User: A methionine sits beside an arginine on a loop of my target, a META domain-containing protein from Streptomyces. What does an antibody Fv need to suit this site?

Target: MSVPQPVTGVDWRVDSLTVGDTTRHAPAVARLRIDADGKAAGNLGCNQFSARVTVHGDHLTFGDLRTTRMACAPDRMDFERALSRALTTGTLLAKADDGKLTLTDGAGDRIQLSRGTPG

Starting Fv: VH: QVQLVQSGAEVKKPGASVKVSCKASGYTFTDSGINWMRQAPGQGLEWMGWIETEDGYTTYADKFQGRVTFTLDTSISTAYMELSRLRSDDTAVYYCARAGELSGFFEYGIDIWGQGTLVTVSS VL: DVVMTQSPLSLPVTLGQPASISCRSSQSLVFDEDDTLLHWYLQKPGQSPQLLIYLVSNRFSGVPDRFSGSGSGTDFTLKISRVEAEDVGVYYCMQLFYYPMTFGQGTKLEIK

Model: That is M70, next to R69, and both the heavy chain (HC) and light chain (LC) reach it. Every structure and binding outcome here is a prediction from a modelled interface, not a measurement. Numbering runs sequentially along each chain, and residues without HC or LC belong to the target. Each step modifies the template, the best design so far.

User: LC D32, in CDR-L1, forms a salt bridge with K39 and a hydrogen bond with S50. What does LC D32Y do?

Model: Predicted affinity falls sharply. No reliable pose emerges, but tyrosine cannot replace the salt bridge and may be too bulky here.

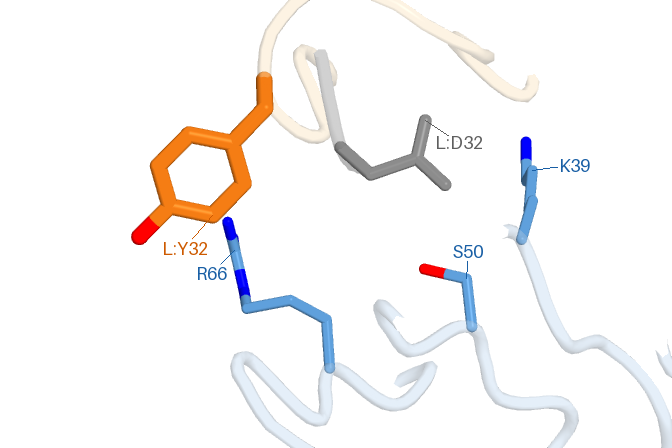
LC D32Y overlaid on the template's pose near K39, S50 and R66, with the old side chain gray, the new orange and target residues blue. Dashes in these pictures mark polar contacts in a single prediction; only those that persist from model to model count as bonds in the text.

User: HC F105, in CDR-H3, rests against D11, R31, L32, R33 and G42. What about HC F105E?

Model: It brings a large predicted loss, again without a trustworthy pose. A charged glutamate probably substitutes poorly for the ring's broad packing surface.

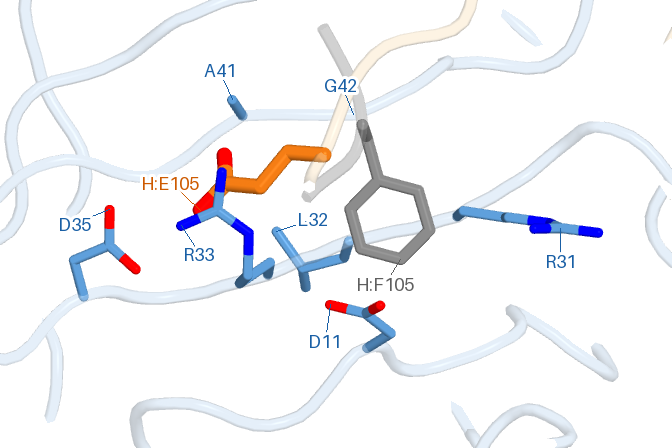
HC F105E overlaid on the template's pose near D11, R31, L32, R33 and G42.

User: LC Y98, in CDR-L3, lies against R69. How does LC Y98D fare?

Model: Predicted affinity rises greatly, and this becomes the template. Aspartate keeps the contact with R69 and adds a salt bridge, the likely source of the gain. Elsewhere, HC D55 meets A28, while HC F105 leaves D11, R31 and L32.

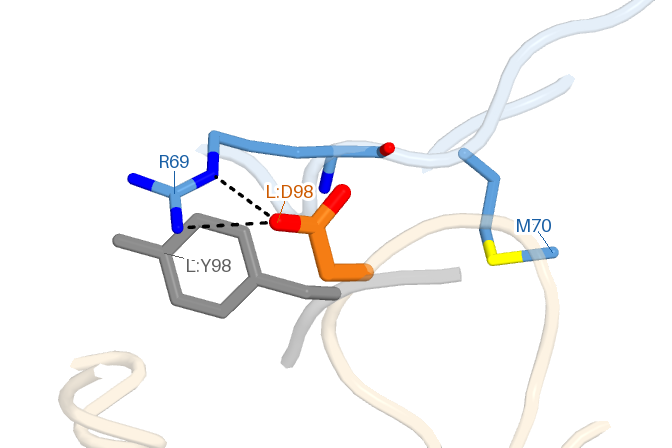
LC Y98D beside R69 and M70.

User: HC F105 now leans on Q48. What happens with HC F105Q?

Model: The modelled interface deteriorates. Glutamine only grazes K39 and A41, and HC D55 loses A28. The flexible, polar side chain probably packs less well than the ring.

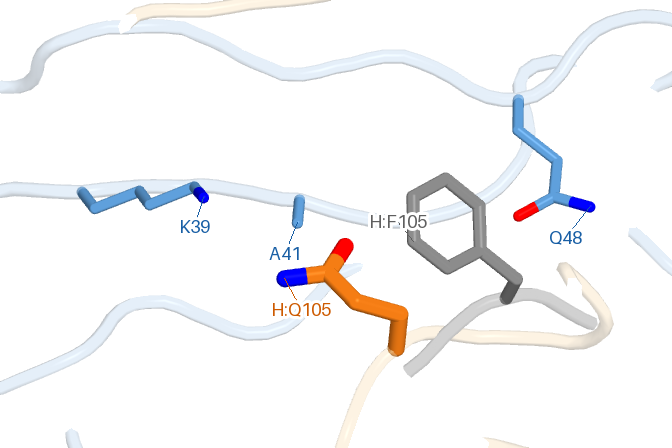
HC F105Q with K39, A41 and Q48.

User: HC E54, in CDR-H2, pairs with R13 and touches A28, while LC D98 pairs with R69. What if HC E54T and LC D98Q come together?

Model: Predicted affinity is much lower. Threonine keeps A28 and glutamine brushes R69 and M70, but both salt bridges disappear, as does the backbone hydrogen bond between LC Y99 and R69. Lost charge pairing is the likely cause, though neither change is isolated.

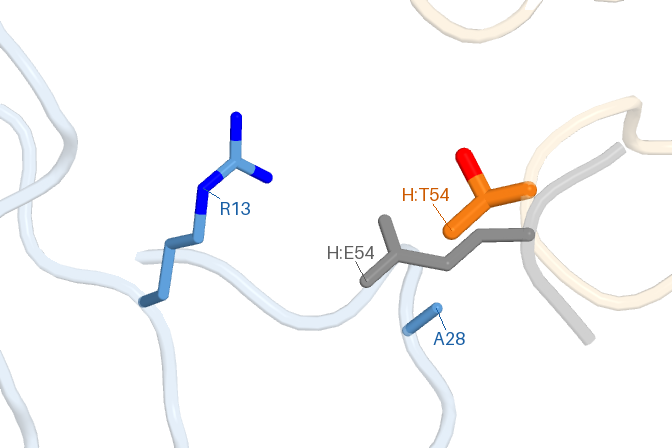
HC E54T near R13 and A28.

User: HC W50 skims M70, while LC Y99 contacts M70 and bonds to the R69 backbone. What about HC W50Y with LC Y99W?

Model: Predicted affinity holds about level, so the template stays. HC Y50 lightly touches C72, and LC W99 keeps the backbone bond while contacting M70 and A71. These aromatic exchanges seem tolerated together.

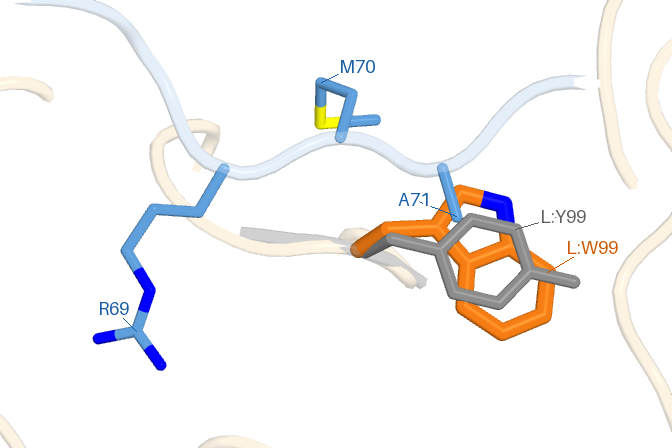
LC Y99W beside R69, M70 and A71.

User: HC G104 only just reaches R33. What does HC G104E give?

Model: A predicted loss. Glutamate lies along R33 but comes close to the target's D35, and repulsion between the acids may outweigh the added contact.

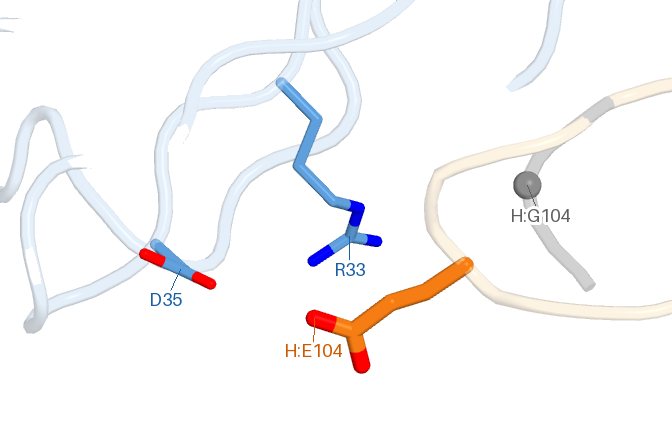
HC G104E with target R33 and D35.

User: HC E107 has no stable contact in this template. LC F97 sits against T68 and R69, with a backbone bond to R69. How do HC E107L and LC F97M do together?

Model: The modelled interface improves, and both changes join the template. Leucine grazes Q48, and methionine preserves the phenylalanine's contacts. Elsewhere, HC E54 gains a salt bridge with R31, and HC F106 meets L32 and R33. Removing an unpaired charge may help CDR-H3 settle, but the credit belongs to the pair.

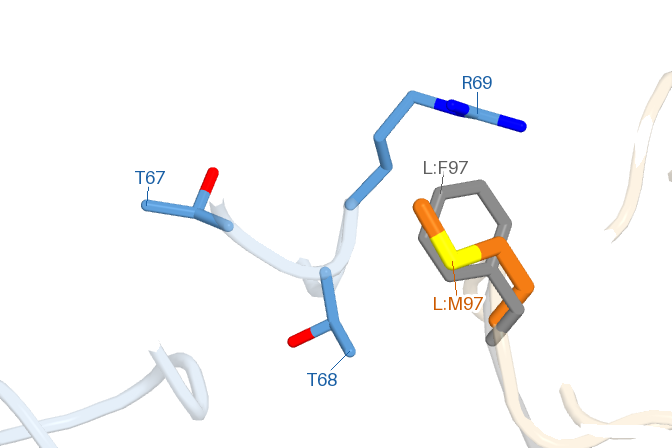
LC F97M alongside T67, T68 and R69.

User: HC D55 forms a salt bridge with R76, and HC F105 now covers target D35, K39 and A41. What about HC D55F plus HC F105Y?

Model: Predicted affinity falls steeply. HC Y105 keeps those contacts and adds a hydrogen bond to target D35, whereas HC F55 merely brushes A28. The missing R76 salt bridge is the likelier cause, although this step cannot separate the changes.

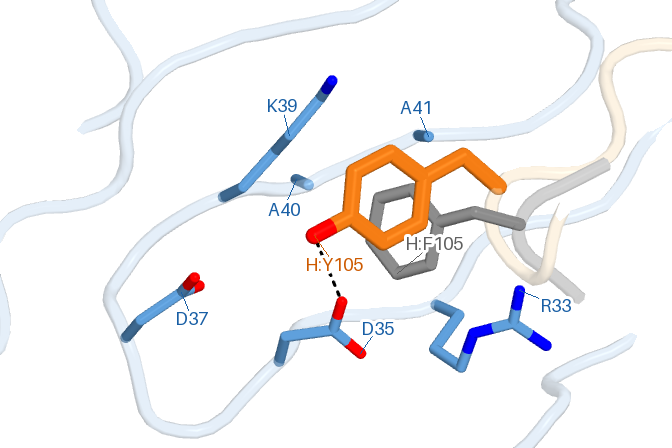
HC F105Y near target D35, K39 and A41.

User: With HC F105 on that same patch and HC L107 grazing Q48, what follows from HC F105N and HC L107V?

Model: A large predicted loss. Asparagine makes only faint contacts with R33, K39, A41 and G42, and valine still grazes Q48. HC E54 loses R31, LC S28 loses its backbone hydrogen bond to R69, and LC Y99 loses A71. Shrinking both side chains may shift how the whole Fv sits.

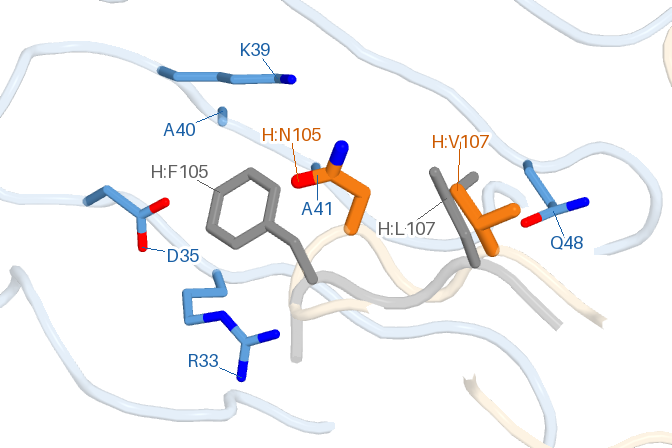
HC F105N and HC L107V with R33, K39, A41 and Q48.

User: Suppose HC F105N comes instead with LC D98E, at the position paired with R69?

Model: Predicted affinity is essentially unchanged, and the template stays. Glutamate keeps the salt bridge and asparagine rests on A41, though LC Y99 loses its R69 bond and A71 contact. A ring at HC 105 therefore seems dispensable in some combinations, and asparagine alone need not explain the previous step.

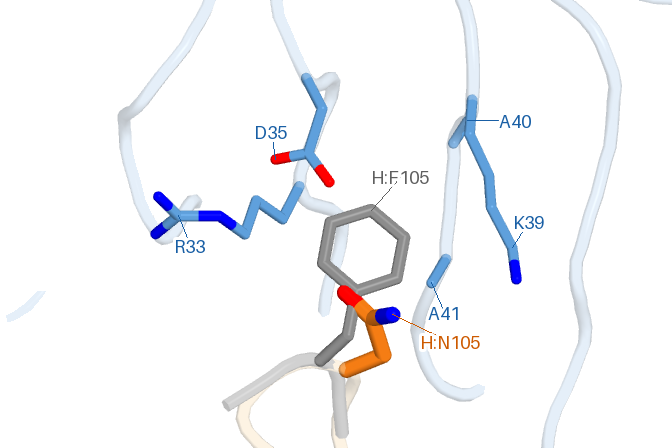
HC F105N near target D35, K39 and A41.

User: In the template, LC Y99 bonds to the R69 backbone and touches M70 and A71. What does LC Y99S do?

Model: It gives a predicted gain and is carried forward. Serine keeps all those contacts, and the framework residue HC W47 now reaches M70. A smaller side chain may let M70 settle closer to the HC, although tryptophan's tolerance alongside HC W50Y suggests that bulk can also fit.

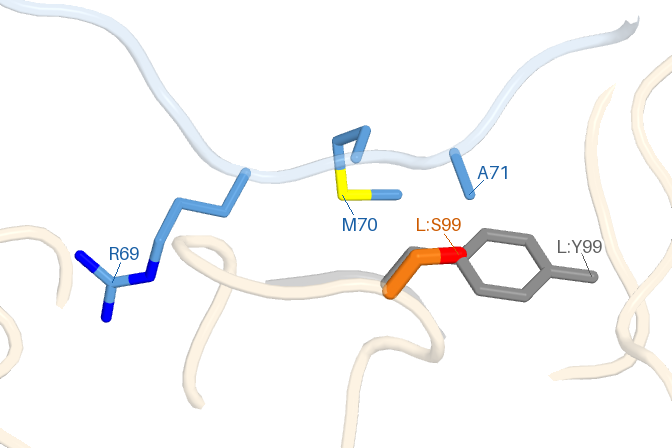
LC Y99S beside R69, M70 and A71.

User: HC Y57 lies against C72 and R76 and hydrogen-bonds to the A73 backbone. How about HC Y57Q?

Model: Predicted affinity is lower. Glutamine touches A73 and R76 but loses the hydrogen bond and C72. HC W47 and HC W50 both leave M70, and LC S28 loses its R69 bond. The tyrosine probably helps hold this target loop in place.

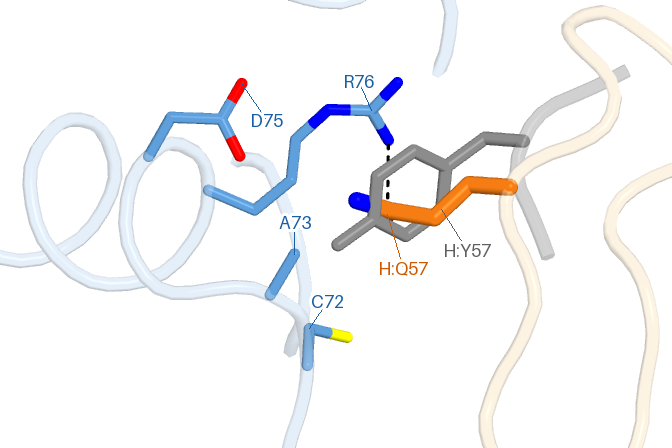
HC Y57Q with C72, A73 and R76.

User: LC E33 has only a marginal contact with R52. What about LC E33D?

Model: The modelled interface is about as good as before, so the template stands. Aspartate sits near the like-charged D64 with little apparent cost, perhaps because this position is peripheral.

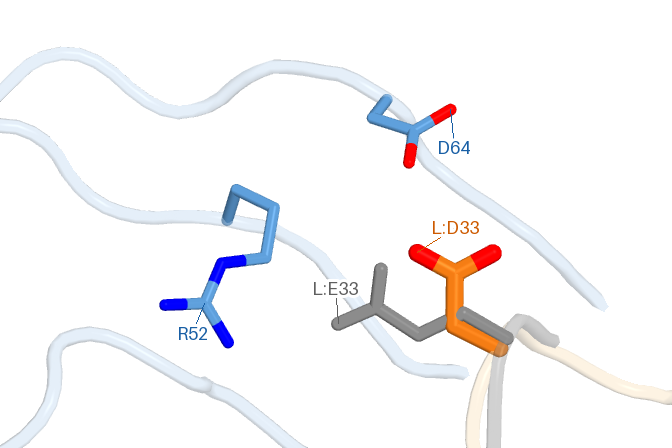
LC E33D near R52 and D64.

User: Which design ranks highest overall?

Model: The one carrying HC E107L, LC F97M, LC Y98D and LC Y99S. Its modelled interface is confident, and its predicted affinity is far higher than the starting design's.

Final Fv: VH: QVQLVQSGAEVKKPGASVKVSCKASGYTFTDSGINWMRQAPGQGLEWMGWIETEDGYTTYADKFQGRVTFTLDTSISTAYMELSRLRSDDTAVYYCARAGELSGFFLYGIDIWGQGTLVTVSS VL: DVVMTQSPLSLPVTLGQPASISCRSSQSLVFDEDDTLLHWYLQKPGQSPQLLIYLVSNRFSGVPDRFSGSGSGTDFTLKISRVEAEDVGVYYCMQLMDSPMTFGQGTKLEIK

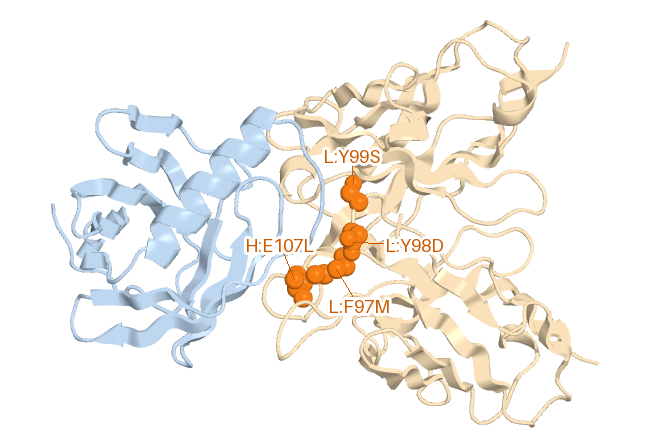
The whole final complex, with the target pale blue, the binder pale orange and side chains that differ from the start as orange spheres.

User: So what does this target want from a binder?

Model: The predictions favor acids facing its basic residues: LC 98 at R69, LC D32 and LC D34 at K39, HC E52 and HC D55 at R76, and HC E54 at R13. Single changes support LC D98 and LC D32 most directly, while the others rest on paired changes or contacts alone.

Around M70, they favor backbone hydrogen bonds from LC 97 and LC 99 to R69, a small serine at LC 99, HC W47 and HC W50 against the methionine, and tyrosine at HC 57 reaching A73. In CDR-H3, phenylalanine is the best-supported choice at HC 105, and leucine at HC 107 is favored together with methionine at LC 97.

They weigh against removing the paired acids, placing an acid at HC 104 beside target D35, putting glutamate or glutamine at HC 105, and shrinking HC 105 and HC 107 together.